Engineer: The target is a HEAT repeat domain-containing protein from Methanofollis: MHHFEDKTVFQLYLSAKNDTEPMVNDIQRDAVDLLGIMAQKGNAEAYDALNALADAPMIHPLLREQIRQTARIAPPATK

The starting binder is an antibody Fv, numbered sequentially along each chain: VH: QVQLVQSGAEVKKPGASVKVSCKAFGYNFLSYTIHWVRQAPGQGLEWVGWIQPNNGKTNYAQKFQGRVTMTRDTSISTAYMELSRLRSDDTAVYYCARSRIFTLYFDIWGQGTMVTVSS VL: DIQMTQSPSSVSASVGDRVTIACRASESVEFFLNWYQQRPGKAPQLLIYAADILQSGVPSRFSGSGSGTDFTLTINSLQPEDFATYYCQQYLNSPLTFGGGTKLEIK

Computed backbone of the complex, before any changes:
């Protein structure tokens, strides 16, 4: 389990990772969306959280697709 | 069509209470926070508080703490705001608006409910 | 409470003009800043969230900028439907607070 120093990032990561339901819910999608906005604003831990979620074995395929699309448009690297 | 529809205008005397309803259509009521925002005639916007319909948790501006109660009925996708011990400076249009749980921008607003407090 | 100060309180402009509206927070709100448009007799409508992200369906002539304490809403080519009151709103801390509004009037 990943730990993030930014408390907001960690809360959003846990909310998005939550798989207690058989289908992707809107709370998971909202958490991914906010992580994306934070990453776009230069929050490195938010970007790392998106990547950790995208690689998590238990993530629903539809949510994984959203996560990868979100990470693609975020500012990841200096180059 | 995603929308929020509020109850009709109210005229109240000082000291009374008012309860305004806000019914949600066209989206998952449990997945969005409902905020209440008021606007006195000719004035700006003032946030009153929010309720999360999925768990009933609330957060009130300190100014309204002790006078406001926000509730919901998930079976009819309806949120309520009750304001007690009304005074003349509570006269305003009261809006409900939704936000996502984590991103608190109000993308859908109700039409507003005029509450007039006068003797 | 975080106080939001808008300037100017009103502005007169012509169709086609470029207008800027300022919003200043009493302490840093990072990027947690939204802009709303309110036409007379109507509920407010979201224009911009997270300081500079346009809400779906908002024309590209609207833009937002800033972070921390100083924010700007810009309308690059005013249209007749843009004459309204504009509000900023912070959502970093409770209570959520709005600026006092800027009324944009036709010259």
């Amino acid at each position: 389990m990943h730990h993030f120093e930014d408390k907001t990032v960690f809360q959003l990561y846990l909310s998005a990772k939550n798989d207690t339901e058989p289908m992707v819910n809107d709370i998971q999608r909202d958490a991914v969306d906010l992580l994306g906005i934070m990453a776009q604003k230069g929050n490195a831990e938010a970007y790392d959280a998106l990547n950790a979620l995208a690689d998590a074995p238990m993530i629903h395929p539809l949510l994984r697709e959203q996560i990868r699309q979100t990470a693609r448009i975020a500012p990841p690297a200096t180059k | 069509q995603v929308q929020l529809v509020q109850s009709g205008a109210e005229v109240k005397k000082p000291g009374a209470s008012v309860k305004v309803s806000c019914k949600a259509f066209g989206y998952n009521f449990l997945s969005y926070t409902i905020h209440w925002v008021r606007q006195a005639p000719g004035q700006g916007l003032e946030w009153v508080g929010w309720i999360q319909p999925n768990n009933g948790k609330t957060n009130y501006a300190q100014k309204f703490q002790g006078r406001v109660t926000m509730t919901r009925d998930t079976s009819i996708s309806t949120a309520y705001m009750e304001l007690s011990r009304l005074r003349s400076d509570d006269t305003a249009v009261y809006y409900c608006a939704r936000s996502r749980i984590f991103t608190l921008y109000f993308d859908i607003w109700g039409q507003g409910t005029m509450v007039t407090v006068s003797s | 409470d975080i106080q939001m100060t808008q300037s100017p309180s009103s502005v007169s402009a012509s169709v086609g003009d470029r207008v800027t509206i300022a919003c200043r927070a009493s302490e840093s709100v990072e990027f947690f800043l939204n802009w709303y448009q309110q036409r007379p007799g109507k509920a407010p409508q979201l224009l911009i969230y997270a300081a500079d992200i346009l809400q779906s369906g908002v024309p590209s002539r609207f833009s937002g900028s800033g972070s921390g304490t100083d924010f700007t809403l810009t309308i690059n080519s005013l249209q007749p439907e843009d004459f309204a009151t504009y509000y900023c709103q912070q959502y970093l801390n409770s209570p959520l607070t709005f600026g006092g509004g800027t009324k944009l009037e036709i010259k």

What does the site look like?

Analyst: All structures and binding changes here are predictions, not measurements. The site is helical. Heavy-chain S31 hydrogen-bonds to target D26, while CDR-H3 gathers around target D30 and the hydrophobic surface beside it. The light chain covers target I37, M38 and K41.

Engineer: Call the best design so far the parent. Would light-chain F31→Y + A50→V + D52→I make a stronger or weaker candidate?

Analyst: Weaker, the predictions suggest. In the parent, F31 rests on target I37, M38 and K41, while the A50 backbone and D52 carboxylate hold that lysine. Isoleucine cannot keep the salt bridge, which may contribute, but the variant has no reliable pose.

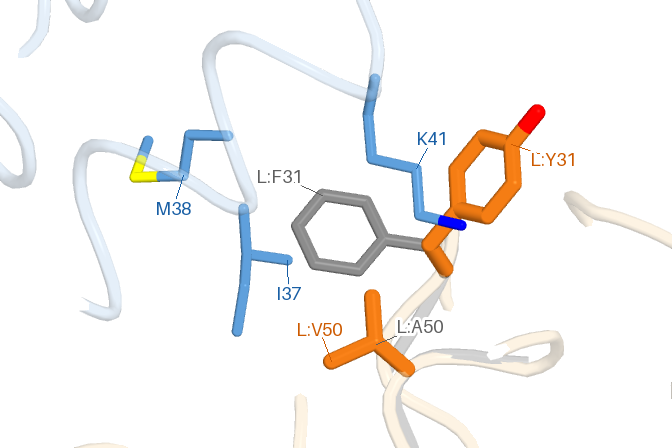
Light-chain F31→Y + A50→V overlaid on the parent's pose, with old side chains gray, new ones orange, and target I37, M38 and K41 blue. Dashes in these pictures mark polar contacts in a single prediction; only those that persist from model to model count as bonds in the text.

Engineer: Would heavy-chain N54→F + R100→L + light-chain F31→L help or hurt?

Analyst: Hurt, by prediction. N54 only grazes target I27, but R100 forms salt bridges with target D30 and D33. The new contacts are uncertain, though leucine cannot supply that charge.

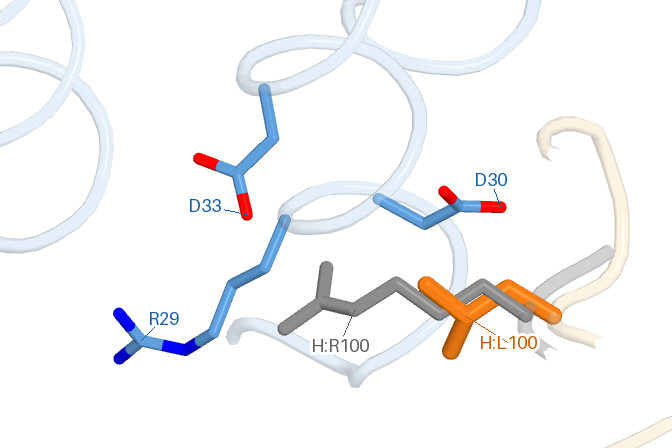
Heavy-chain R100→L beside target R29, D30 and D33.

Engineer: Does heavy-chain R100→A + F102→Q + T103→K improve on the parent?

Analyst: No, predicted binding declines. F102 nestles among target L12, S15, I27, D30 and A31, and T103 hydrogen-bonds to D30. No dependable pose emerges, perhaps because the ring, hydroxyl and salt bridges go together.

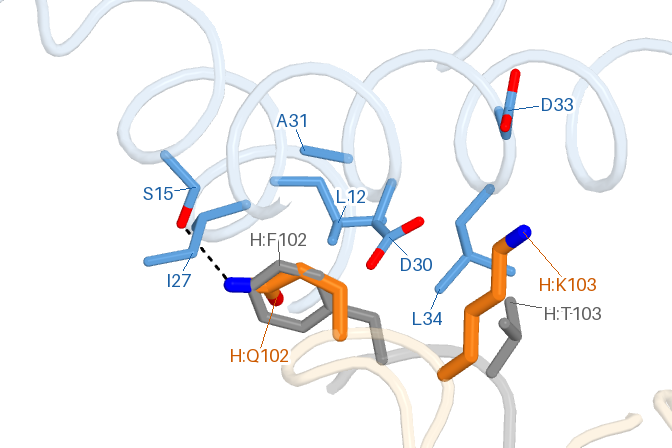
Heavy-chain F102→Q + T103→K near target L12, I27, D30 and L34.

Engineer: Would heavy-chain N54→W + light-chain F31→D outcompete the parent?

Analyst: No, it is expected to lose. Its placement is unclear, but aspartate in CDR-L1 seems a poor replacement for a ring lying on target I37 and M38, even with K41 nearby.

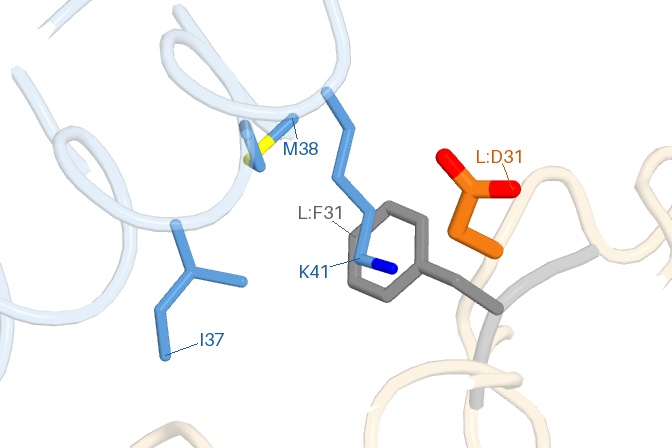
Light-chain F31→D beside target I37, M38 and K41.

Engineer: Suppose heavy-chain S31→E + F102→K + T103→R are introduced. What happens?

Analyst: Binding is predicted to weaken, with no clear pose. Glutamate may repel target D26, serine's former partner, and two positive side chains replace residues that lie against hydrophobic surface.

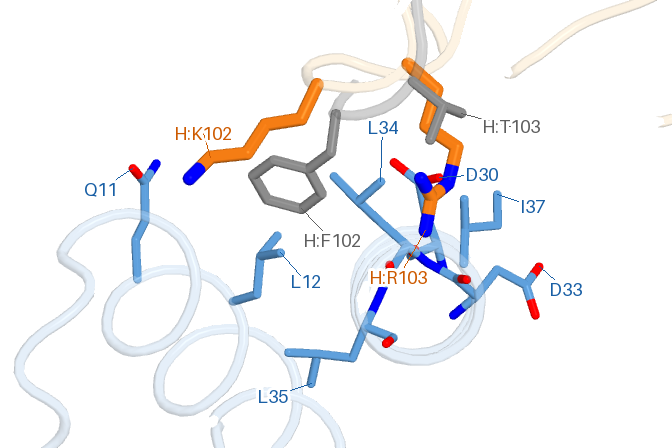
Heavy-chain F102→K + T103→R overlaid on the parent's pose near target L12, D30 and L34.

Engineer: Is binding preserved, improved or reduced after heavy-chain S31→K + F102→K + light-chain F31→Q?

Analyst: Reduced, as modelled. The new arrangement is unresolved, but trading both rings for polar side chains probably sacrifices packing around target L12 and I37.

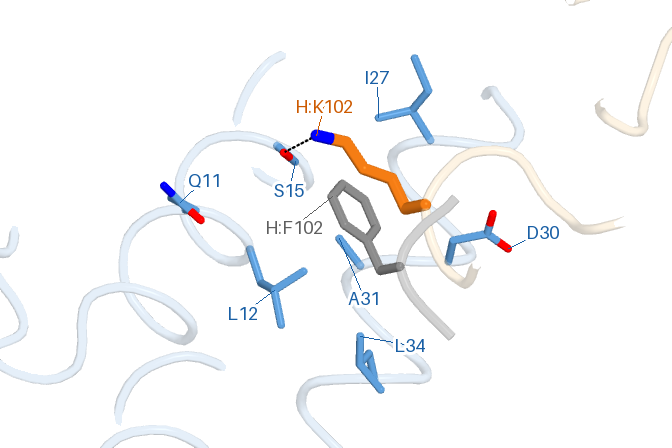
Heavy-chain F102→K among target L12, S15, I27 and A31.

Engineer: Is heavy-chain S31→K + light-chain I53→F a stronger or weaker candidate?

Analyst: Weaker, it seems from the prediction. Lysine might lose serine's hydrogen bond to target D26, and phenylalanine might crowd target I37, where I53 rests. Without a trustworthy pose, both remain guesses.

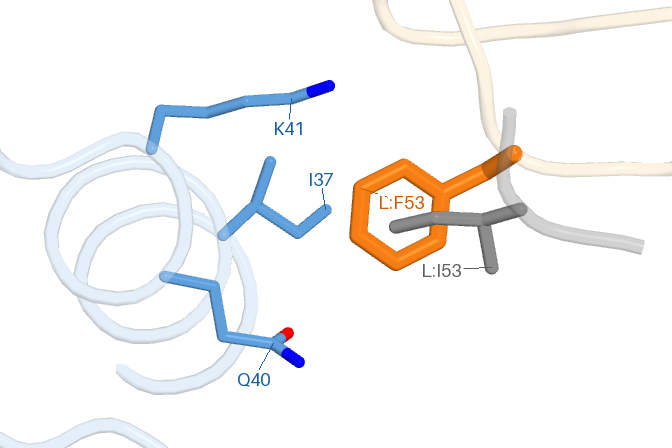
Light-chain I53→F beside target I37, Q40 and K41.

Engineer: Would heavy-chain R100→L + F102→L + light-chain Y49→A help or hurt?

Analyst: It is expected to hurt. The charge facing target D30 and D33 disappears, as do the F102 ring and the framework tyrosine against target I37. These smaller replacements may leave gaps, though their positions are uncertain.

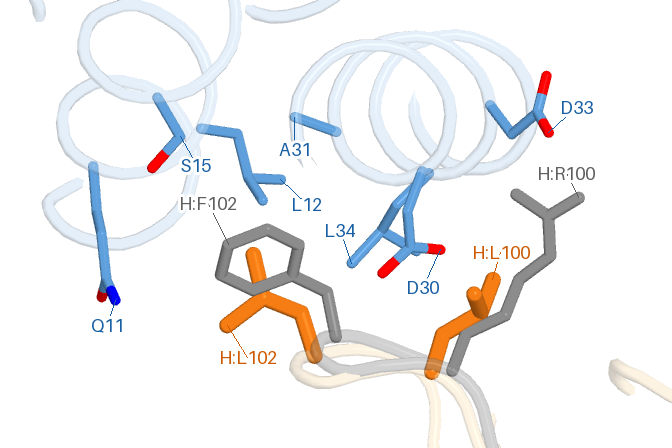
Heavy-chain R100→L + F102→L overlaid on the parent's pose near target L12, D30 and D33.

Engineer: Does heavy-chain I101→N + light-chain F31→Y improve binding?

Analyst: No, computed binding declines. I101 bonds to target D30 through its backbone, which asparagine could also do, and tyrosine keeps F31's ring. With no settled pose, the contacts don't explain this.

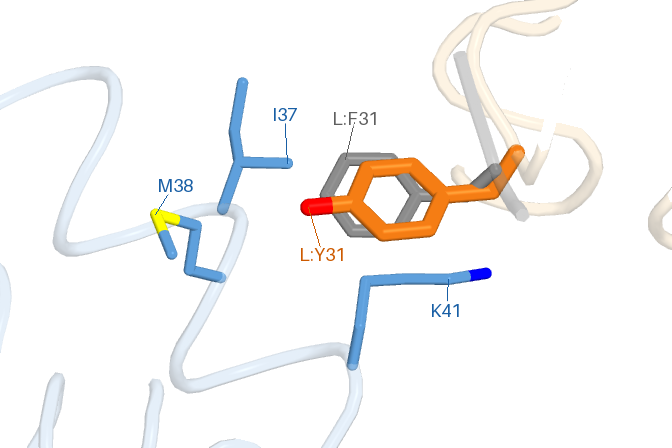
Light-chain F31→Y beside target I37, M38 and K41.

Engineer: Would heavy-chain I101→L + F102→L + light-chain Y49→V outcompete the parent?

Analyst: No, it is predicted to lose. The replacements are all hydrophobic, yet the variant cannot be placed reliably. Shape may matter where the rings meet target L12 and I37.

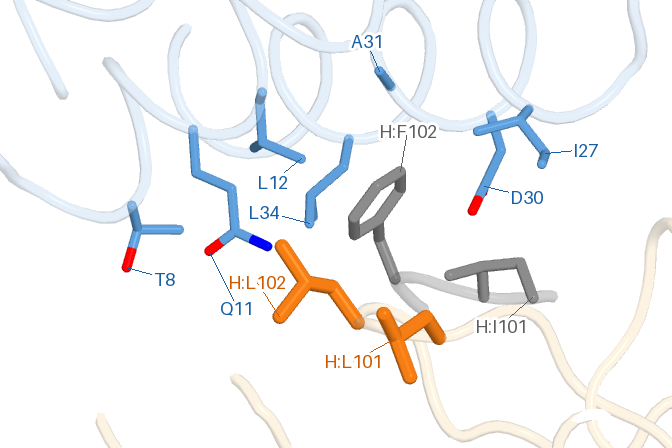
Heavy-chain I101→L + F102→L overlaid on the parent's pose near target L12, I27 and D30.

Engineer: Suppose the next trial brings heavy-chain T103→I + light-chain Q55→H. What happens?

Analyst: Modelled binding improves, and this becomes the parent. Position 103 gives up threonine's hydrogen bond to target D30 and lies against D33 as well as L34. Better packing plausibly outweighs that loss. Position 55 makes no lasting contact either way, but neither mutation is tested alone.

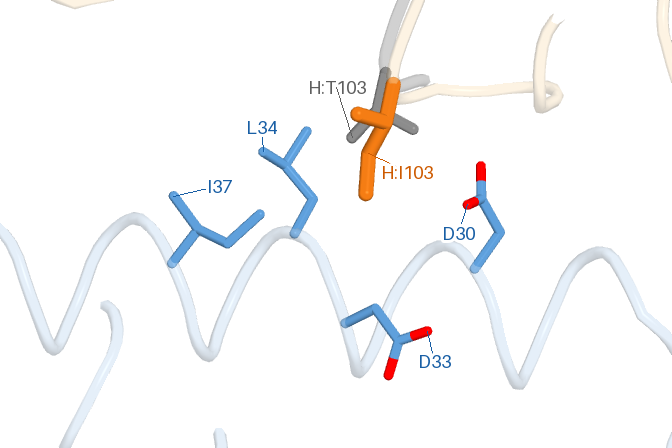
Heavy-chain T103→I beside target D30, D33, L34 and I37.

Engineer: Is binding preserved, improved or reduced after heavy-chain S31→K + F102→E + light-chain F31→R?

Analyst: Greatly reduced, by prediction, with no credible pose. Charges replace two packed rings, and glutamate would probably sit uncomfortably near target D30.

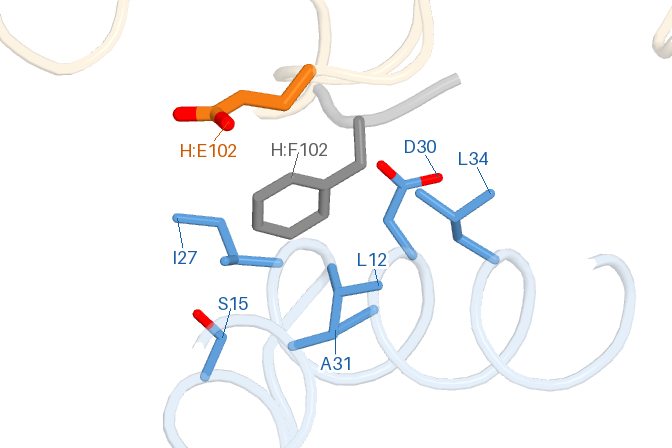
Heavy-chain F102→E overlaid on the parent's pose near target L12, I27 and D30.

Engineer: Would heavy-chain F102→N + I103→R be stronger or weaker?

Analyst: Far weaker, as computed. The new contacts are unknown, but nearby target acids apparently cannot compensate for removing hydrophobic side chains from target L12, I27 and L34.

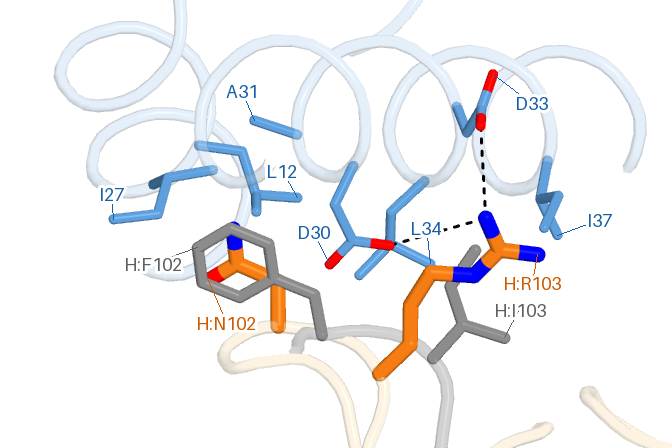
Heavy-chain F102→N + I103→R near target L12, I27, D33 and L34.

Engineer: Would light-chain V29→I + Y91→W + N93→R help or hurt?

Analyst: Help greatly, the predictions say, and all three carry forward. In CDR-L3, Y91 has no stable contact, whereas W91 reaches target K7 and L34 and makes a backbone hydrogen bond with K7. Positions 29 and 93 stay unengaged, so the larger ring is the likeliest explanation, though it isn't isolated.

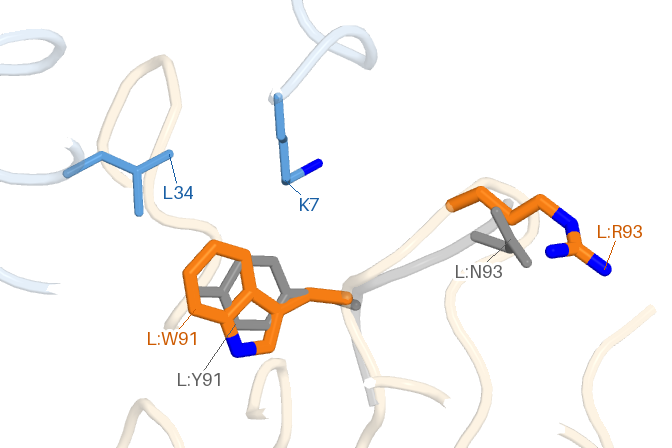
Light-chain Y91→W + N93→R with target K7 and L34.

Engineer: Does heavy-chain N54→K + L104→K + light-chain F32→Y improve on this parent?

Analyst: Yes, predicted binding improves, making it the new parent. Position 54 still grazes target I27, position 104 loses its faint touch on target K7, and position 32 leaves K7 to brush M38. Elsewhere, heavy-chain I103 gains a backbone hydrogen bond to target D30, light-chain A50 meets target I37, and heavy-chain S31 loses its bond to target D26. Subtle reseating or added positive charge near an acidic site might explain the gain.

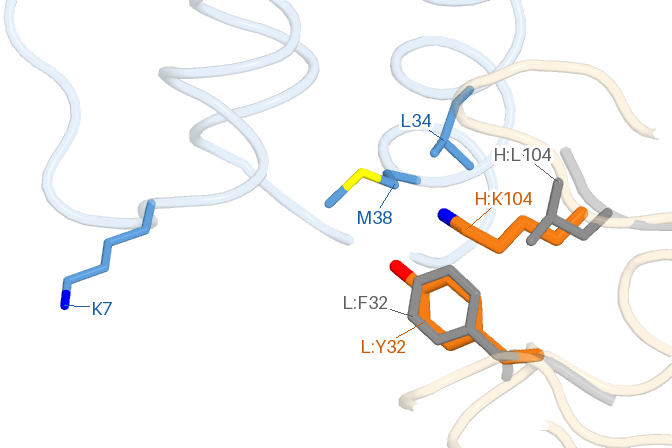
Light-chain F32→Y + heavy-chain L104→K with target K7, L34 and M38.

Engineer: Would heavy-chain Y32→R + light-chain D52→S outcompete it?

Analyst: Plausibly not; they are modelled as evenly matched, so the parent stays. Serine replaces the salt bridge to target K41 with a hydrogen bond. Arginine loses tyrosine's glancing contact with target D26, while heavy-chain S31 regains its bond there. These changes may cancel.

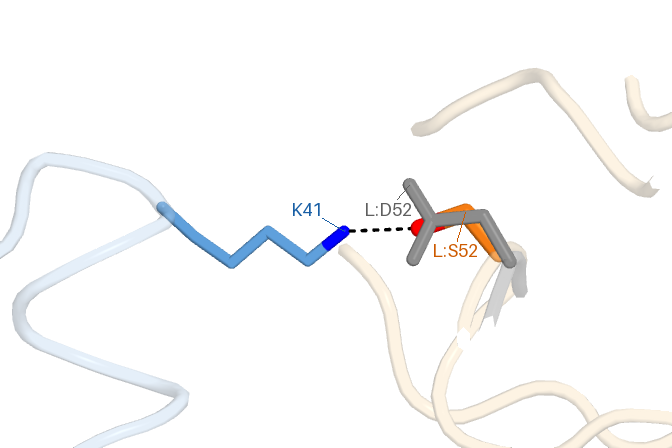
Light-chain D52→S beside target K41.

Engineer: Suppose heavy-chain I101→M + I103→Y are introduced. What follows?

Analyst: Binding is expected to weaken sharply. M101 still meets target I27, and Y103 lies against target D33 and L34, even hydrogen-bonding to their backbone. But both positions lose their backbone bonds to target D30, and light-chain A50 and W91 lose their packing on target I37 and L34, respectively. The longer side chains may wedge the interface apart.

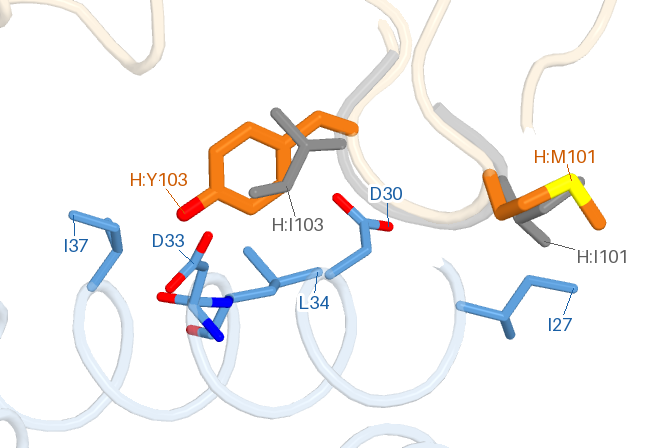
Heavy-chain I101→M + I103→Y near target I27, D30, D33 and L34.

Engineer: Which design is best overall?

Analyst: The one carrying heavy-chain N54→K + T103→I + L104→K and light-chain V29→I + F32→Y + Q55→H + Y91→W + N93→R. It has a confidently modelled interface and is predicted to bind far better than the start: VH: QVQLVQSGAEVKKPGASVKVSCKAFGYNFLSYTIHWVRQAPGQGLEWVGWIQPKNGKTNYAQKFQGRVTMTRDTSISTAYMELSRLRSDDTAVYYCARSRIFIKYFDIWGQGTMVTVSS VL: DIQMTQSPSSVSASVGDRVTIACRASESIEFYLNWYQQRPGKAPQLLIYAADILHSGVPSRFSGSGSGTDFTLTINSLQPEDFATYYCQQWLRSPLTFGGGTKLEIK

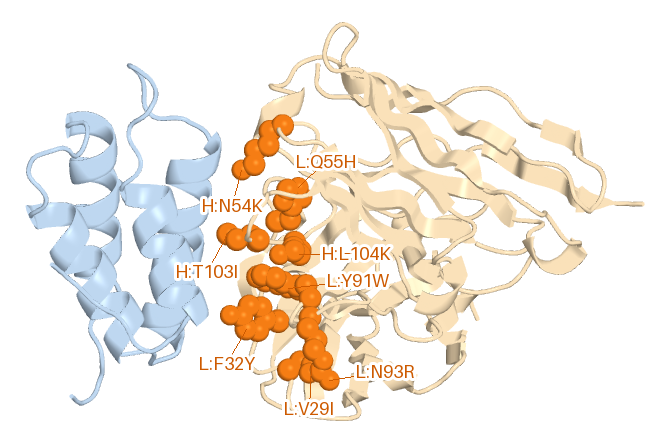
The final complex, with the target pale blue, the binder pale orange and changed side chains as orange spheres.

Engineer: What does this target want from a binder?

Analyst: The predictions favor a CDR-H3 built around target D30. Heavy-chain R100 pairs with D30 and D33, and the backbone of heavy-chain 101 to 103 hydrogen-bonds to D30. The favored side chains there are hydrophobic: isoleucine at 101 against target I27, phenylalanine at 102 among target L12, I27 and A31, and isoleucine at 103 against target L34.

On the light chain, they favor tryptophan at 91 against target L34, phenylalanine at 31 over target I37 and M38, and compact A50 and I53 against I37. Light-chain 52 offers a polar partner to target K41, with serine apparently tolerated alongside aspartate.

They argue against replacing heavy-chain R100, heavy-chain F102 or light-chain F31, putting charge at heavy-chain 103, or adding bulk that disturbs the backbone bonds to target D30. Every trial combines mutations, so each single-position preference remains an inference.